A phenylalanine on a helix, just ahead of a short glycine-containing loop, marks this site on the target, a RidA family protein from Eubacteriales. The binder is a nanobody. All structures and effects on binding described here come from a prediction model, and none from experiment.

Target sequence: MEKITKIETVEVAISRNGISQAVRFGNVLFVSGQVGEDIQGNIPKGIEAQVELAIENARRILRAAGSDLDKVLMCRCFLQKQEDFAGMNQVYFKYFGDAKVGPARYTVVAPPVADCYLFEIAMFAVVE

Starting nanobody: QVQLVESGGGLVQAGGSLRLSCAASGIIVSKNLMAWYRQDPGKQRALVARIYGDGTTKYDDSVKGRFTISRDNAKNTVHLQMNSLKPEDTAVYYCNALDYDTADYYWGQGTQVTVSS

Predicted starting complex, target first:
Amino acid sequence: MEKITKIETVEVAISRNGISQAVRFGNVLFVSGQVGEDIQGNIPKGIEAQVELAIENARRILRAAGSDLDKVLMCRCFLQKQEDFAGMNQVYFKYFGDAKVGPARYTVVAPPVADCYLFEIAMFAVVE
Amino acid sequence: QVQLVESGGGLVQAGGSLRLSCAASGIIVSKNLMAWYRQDPGKQRALVARIYGDGTTKYDDSVKGRFTISRDNAKNTVHLQMNSLKPEDTAVYYCNALDYDTADYYWGQGTQVTVSS
């Protein structure tokens, strides 16, 4: 029976309410939604800076689990505003645009819980 | 409607140079992701070089230092300067664009590059 294990790194904000940064089951990782906020609580202005920081936060969590962005299977992208779709894609494809098999993706306009977050991304990945 | 038209292919001896051009319409090359891919017979297309909307570039390891991707924003054209050509560079080369507004990809019809030994 595969065990569920917690993945945690101090390089990304650690939830005080019990939400894991990621969980692992077998060789599959489930990465919690990441936003453009650093460990000091700073939120950069604009969609491009927030997407970059959100993906870098996810990368730090993946690397703590022995994975990386090239092992991502699925990205679930959430935008505050439809107008930010092009800016999101500009940054997203810098990270995922040269993969031999890019991750599956969906993108919706479904505002993250606070107005200051323009973007949120959750990931499924493998550890190999 | 997006159209990509490649030109500049041909036959060249090993060690020579070619400059490929991709004239784009219906998409602004300076604001979107542009790339060159190659296809060998019986194989899938493989990335050769990419230029992002912000001007940063990426190259396949086999062409680094020999090939340069660039764009001429006034002519809405992307180029691939191919120097120090080798017989293994022989392939059909395709221009590719990703439109950041739609996440749609577009392809040209390809141009043959043949490098003789």

Numbering runs sequentially along each chain, without an antibody scheme. The site comprises a helical stretch including F85, A86, N89, Q90, F93 and K94, the loop from F96 to K100, and strand residue R105. Swaps are always in the binder, and each trial starts from the best design so far, the reference.

Trial 1 is Y52H+Y100F+D101S. Y52 in CDR2 rests against target K94. In CDR3, Y100 covers target A86, N89 and Q90, while D101 grazes F85 and A86. Predicted binding is greatly improved, and this becomes the reference. H52 keeps the K94 contact and adds target Q90, hydrogen bonding to its backbone, and F100 trades A86 for F93. Binder L33 now meets target G97, and binder Y37 bonds to D98 and the A99 backbone, while binder K58 loses its salt bridge to D98. A better seat on the loop may explain the gain, but this trial cannot credit any one swap.

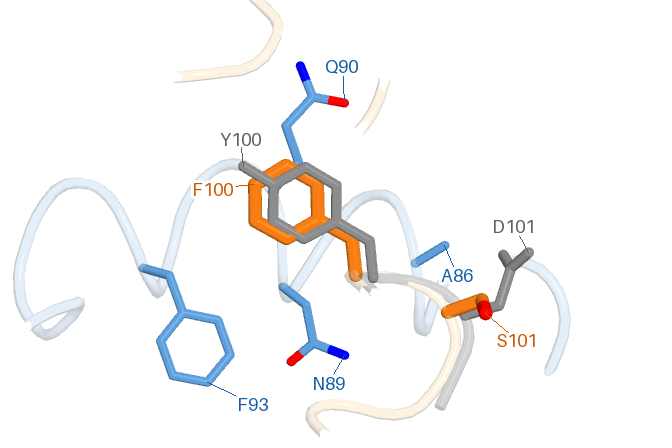
Y100F and D101S beside target A86, N89, Q90 and F93, with old side chains gray, new ones orange and target residues blue. Only one of the repeated predictions is pictured each time, with dashes for its possible hydrogen bonds; some don't hold up in repeat predictions, and the text doesn't count them.

Trial 2, L98V, shortens a CDR3 leucine that lies against target F93. The variant is predicted to bind far more weakly. Valine still reaches F93, but binder L33 and Y37 lose their links to target G97 and D98, respectively. Leucine's length probably lets the binder meet helix and loop together.

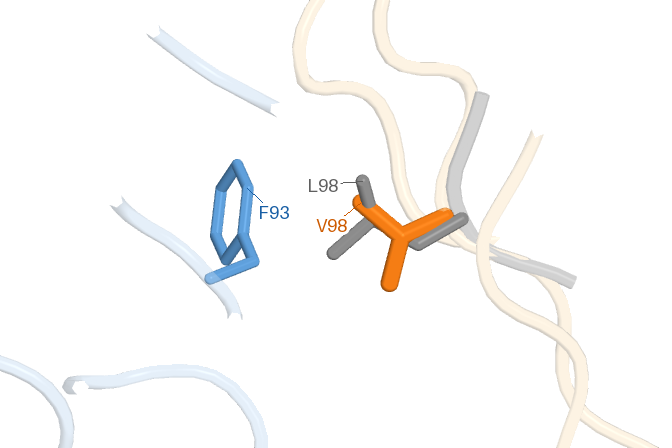
L98V beside target F93.

Trial 3, Y105N, replaces a CDR3 ring that touches target A99. The modelled interaction gets weaker. Asparagine finds no lasting partner, and the same L33 and Y37 links disappear. A small polar group seems unable to support the loop as the broad ring does.

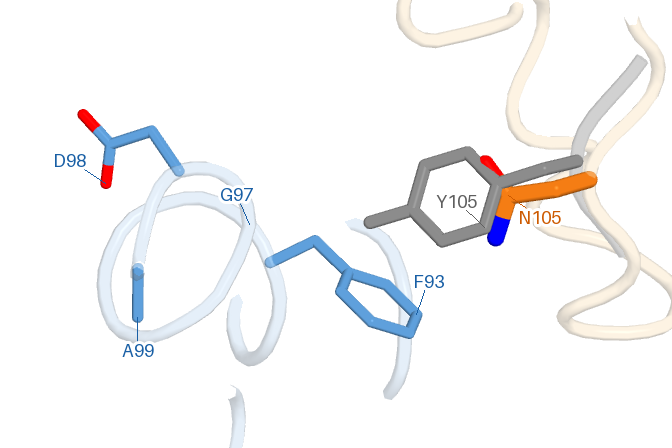
Y105N near target F93, G97, D98 and A99.

Trial 4 is R50Q, at a CDR2 arginine that hydrogen bonds to the backbone of target K94 and G97. The swap is predicted to be advantageous and is carried forward. Glutamine keeps the G97 bond, binder K58 takes up the K94 backbone, and framework R45 meets target K100. Bonding to backbone needs no charge, and the shorter amide may leave room for K58.

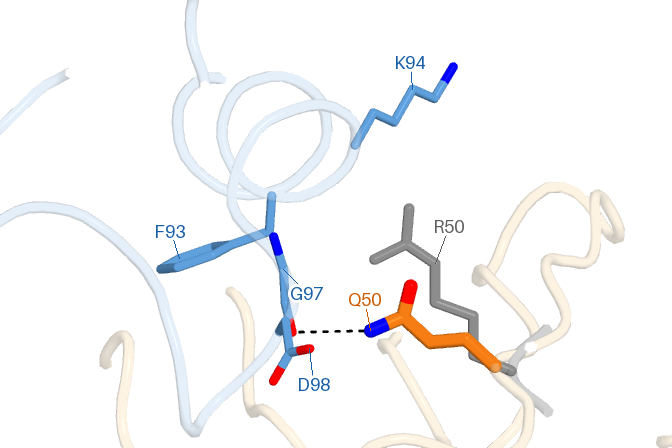
R50Q near target F93, K94, G97 and D98.

Trial 5 is F100R+Y105L. F100 lies across target N89, Q90 and F93, while Y105 touches target A99 and bonds to the G97 backbone. By the model, this variant is much less likely to bind. It has no reliable placement, so new contacts cannot be read. Losing rings against both helix and loop is a plausible cause.

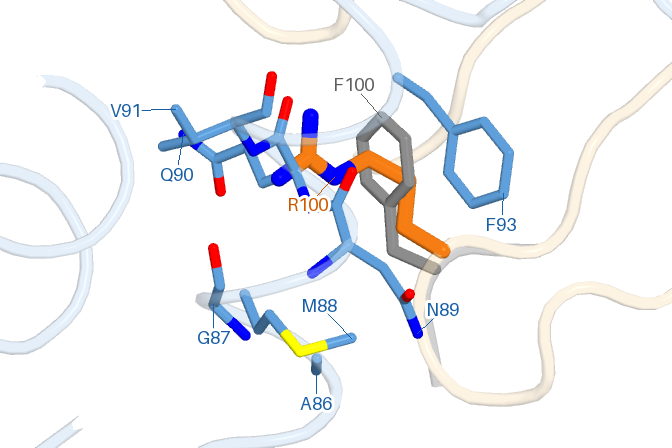
F100R, overlaid on the reference pose, near target A86, N89, Q90 and F93.

Trial 6, H52Q+D54Y, changes the histidine against target Q90 and K94 and the aspartate that forms a salt bridge with K94. Predicted binding is sharply reduced, and the model settles on no clear arrangement. Tyrosine cannot replace the negative charge facing the lysine, though either swap could be responsible.

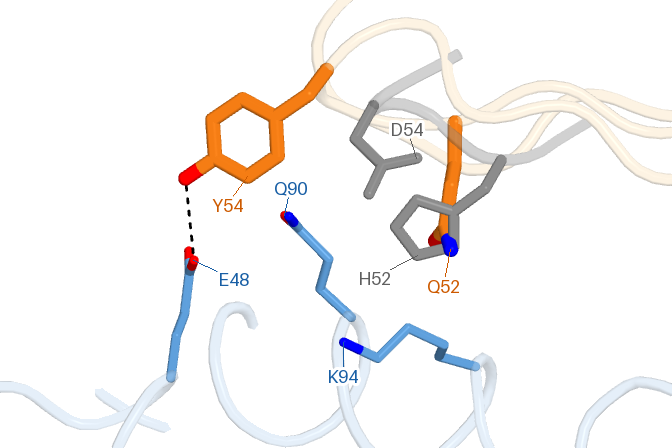
H52Q and D54Y with target E48, Q90 and K94.

Trial 7, K58S, shortens the CDR2 lysine bonded to the backbone of target K94. The modelled interaction gets much weaker. Serine only brushes target D98, the binder shifts, and its L33 contact and Y37 hydrogen bonds with the loop are lost. Lysine's reach may help set the binder's orientation.

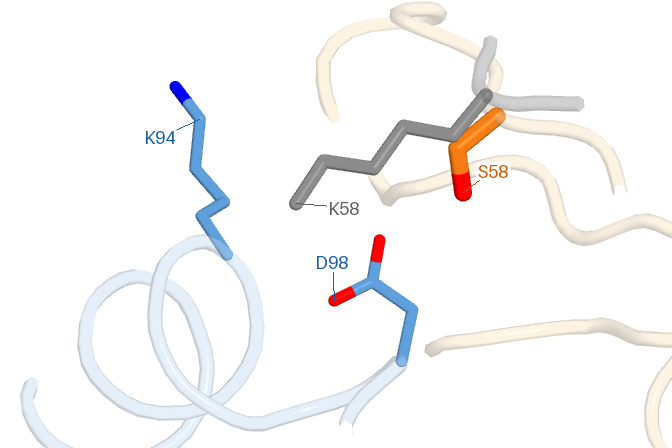
K58S with target K94 and D98.

Trial 8 is F100T+T102F+A103F. F100 sits on the target helix, T102 skims target F85, and A103 touches target F93. The combination is predicted to be very damaging, leaving no trustworthy complex. Threonine may cover too little of the helix, or the added rings may crowd it.

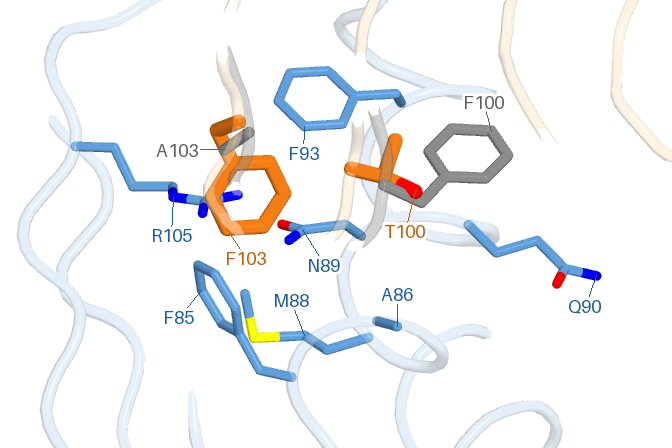
F100T and A103F, overlaid on the reference pose, near target F85, N89, F93 and R105.

Trial 9 is L33P+D54T+S101K. L33 in CDR1 touches target G97, D54 pairs with target K94, and S101 grazes target F85 and A86. Predicted binding is greatly reduced, and the binder's position is uncertain. Proline could distort CDR1 and threonine removes the charge pair, but their effects cannot be separated from that of the new lysine.

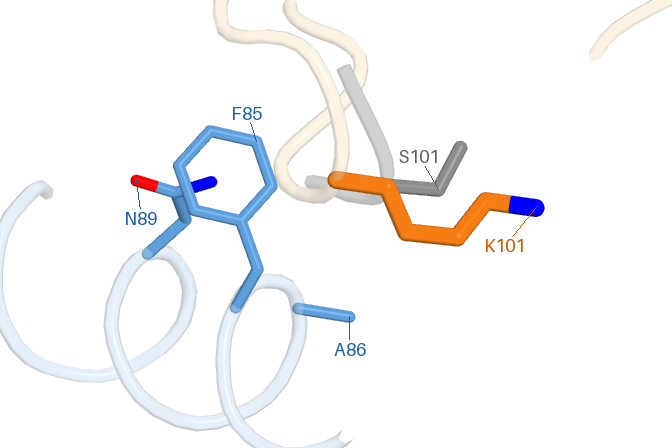
S101K, overlaid on the reference pose, near target F85, A86 and N89.

Trial 10, L33H+S101R, again changes the leucine on target G97 and the serine near F85 and A86. This design is predicted to bind much more weakly. H33 only skims target F93 and G97, and R101 gains nothing. Binder H52 no longer nestles against target Q90, and binder K58 loses its backbone bond. Glycine leaves its backbone exposed, and leucine may fit against it better than a rigid polar ring, though the arginine could also contribute.

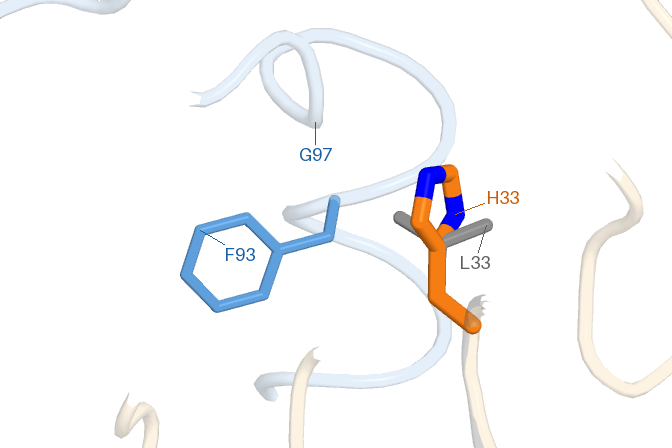
L33H beside target F93 and G97.

Trial 11, S101F+T102L, enlarges two CDR3 residues that lightly touch the target around F85 and A86. The model finds binding far less likely and gives no dependable contacts. Light contact need not mean spare room, and these positions may suit small polar side chains.

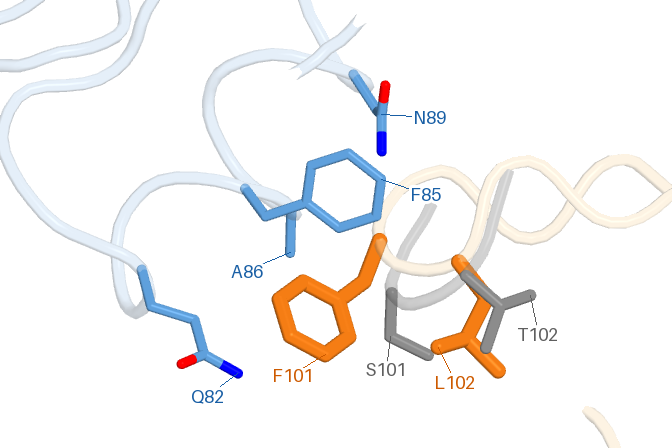
S101F and T102L, overlaid on the reference pose, near target Q82, F85, A86 and N89.

Trial 12 is H52T+T102I+Y105F. H52 meets target Q90 and K94, T102 lies near target F85, and Y105 engages target G97 and A99. The modelled interaction gets far weaker, with no well-defined complex. Phenylalanine lacks the hydroxyl that probably bonds to G97, and threonine is shorter than histidine, but no swap is isolated.

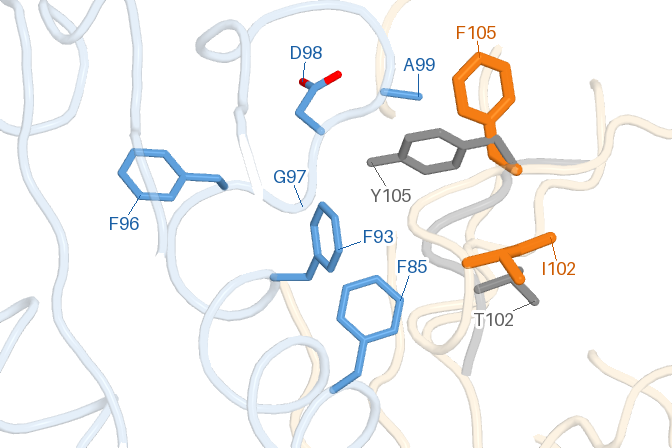
Y105F and T102I, overlaid on the reference pose, near target F85, F93, G97 and A99.

Trial 13, F100Q+A103Y+Y105W, alters the ring on the target helix, the alanine against target F93 and the tyrosine on the target loop. These swaps are predicted to be highly damaging, and the binder cannot be placed with confidence. As in trial 8, removing the ring at 100 while adding bulk at 103 may spoil the fit around F93.

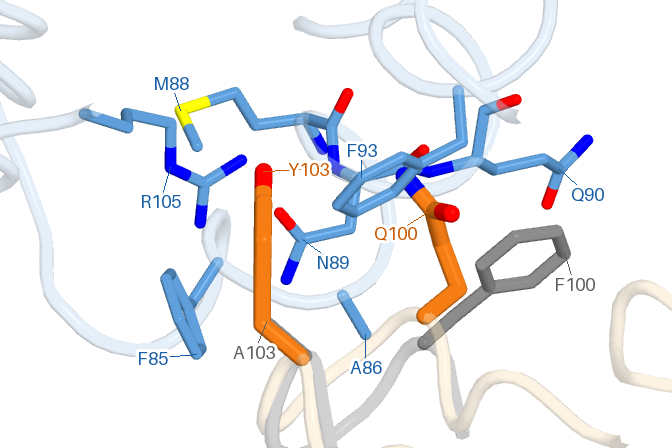
F100Q and A103Y, overlaid on the reference pose, near target F85, N89, Q90 and F93.

Trial 14, H52Y, restores the starting residue where histidine contacts target Q90 and K94. Predicted binding is strongly reduced. Tyrosine lies against target F93 and K94 and bonds to the F93 backbone, but binder L33 and Y37 lose links to the loop. The larger ring probably displaces the binder, which suggests that Y52H contributes to the gain in trial 1.

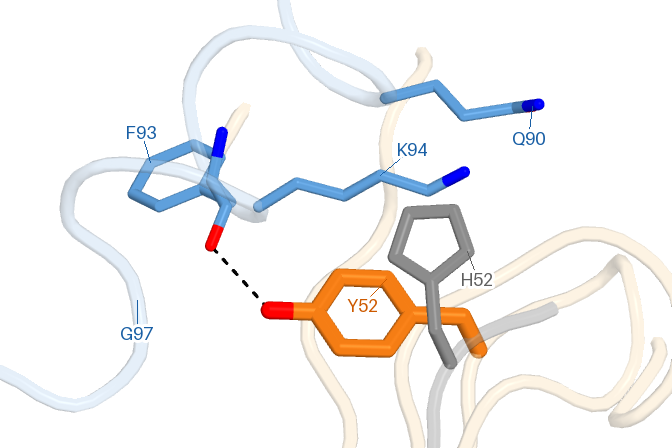
H52Y near target Q90, F93, K94 and G97.

Trial 15 is S101T+T102P+Y105E. The first two positions border target F85, and Y105 contacts target G97 and A99. The variant is much less likely to bind, by the model, and its contacts are unresolved. Proline may reshape CDR3, while glutamate removes a ring and could be repelled by target D98.

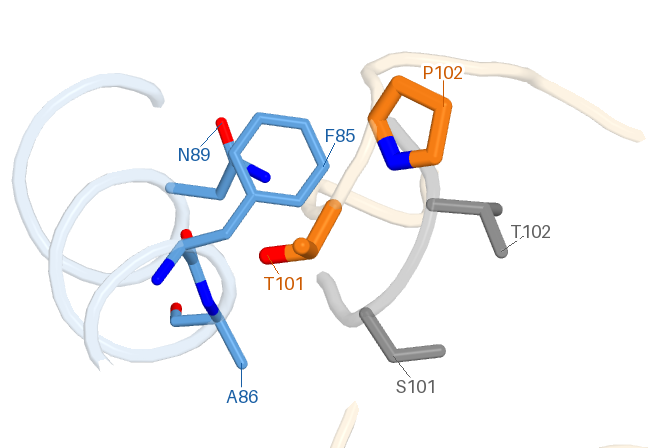
S101T and T102P, overlaid on the reference pose, near target F85, A86 and N89.

Trial 16 is T56S+F100Y. T56 in CDR2 has no consistent target contact, and F100 covers target N89, Q90 and F93. The variant is predicted to bind more tightly and becomes the reference. S56 brushes target K94, while Y100 covers target A86, N89 and Q90 and keeps its backbone bond to N89. Binder H52 lets go of Q90, and binder Y37 loses its bond to D98. The contacts do not readily explain the gain, and neither swap can claim it alone.

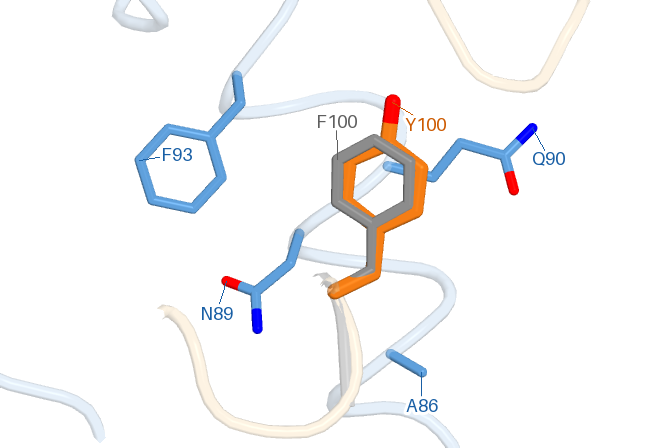
F100Y beside target A86, N89, Q90 and F93.

Trial 17, Y100G, removes the side chain lying over target A86, N89 and Q90. The swap is predicted to be severely damaging, and no convincing complex forms. Glycine could still make the backbone bond, so the loss probably reflects the missing ring surface or a floppier CDR3.

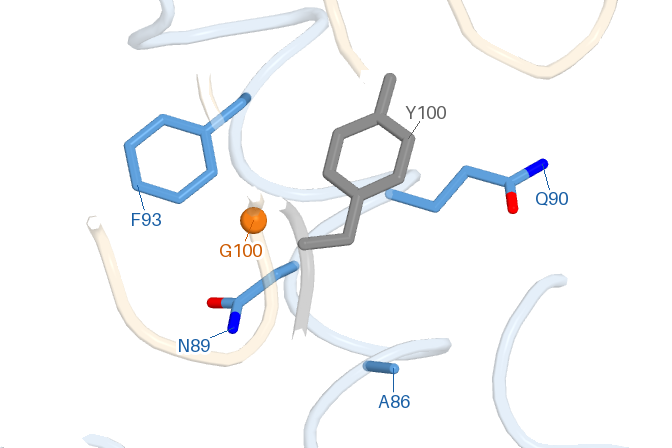
Y100G, overlaid on the reference pose, near target A86, N89, Q90 and F93.

The best design is that of trial 16, which carries R50Q+Y52H+T56S+D101S. It has a confidently modelled interface and is predicted to bind far more tightly than the starting nanobody.

Final sequence: QVQLVESGGGLVQAGGSLRLSCAASGIIVSKNLMAWYRQDPGKQRALVAQIHGDGSTKYDDSVKGRFTISRDNAKNTVHLQMNSLKPEDTAVYYCNALDYSTADYYWGQGTQVTVSS

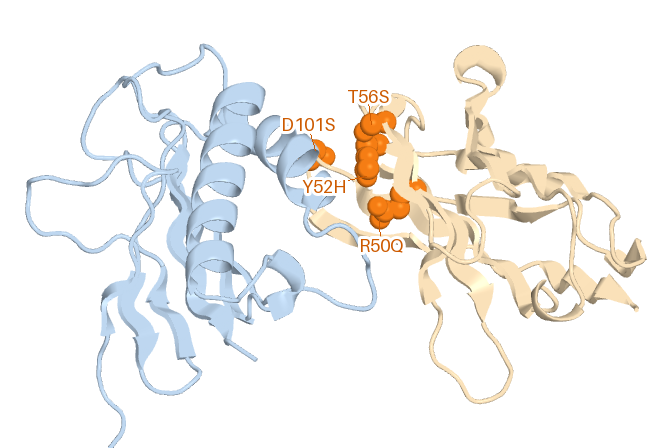
The whole final complex, with the target pale blue, the binder pale orange and side chains that differ from the start as orange spheres.

The predictions favor a binder that holds the target's helix and loop at once. On the helix, they favor an aromatic ring at binder position 100 over target N89 and Q90, with binder L98 and a small A103 against target F93. Target K94 is met by the binder's compact H52 and acidic D54. On the loop, binder Q50 and Y105 hydrogen bond to the G97 backbone, with L33 alongside, while framework Y37, R45, L47 and W107 cover target D98 to K100.

Single swaps argue against shortening binder L98, K58 or Y105, removing the ring at 100, or returning to arginine at 50 or tyrosine at 52. Combined swaps suggest, less firmly, keeping L33 and D54 and avoiding bulk or proline at 101 to 103. Extra helix contacts are not enough, since several variants that gain one while loosening their hold on the loop are predicted to bind more weakly.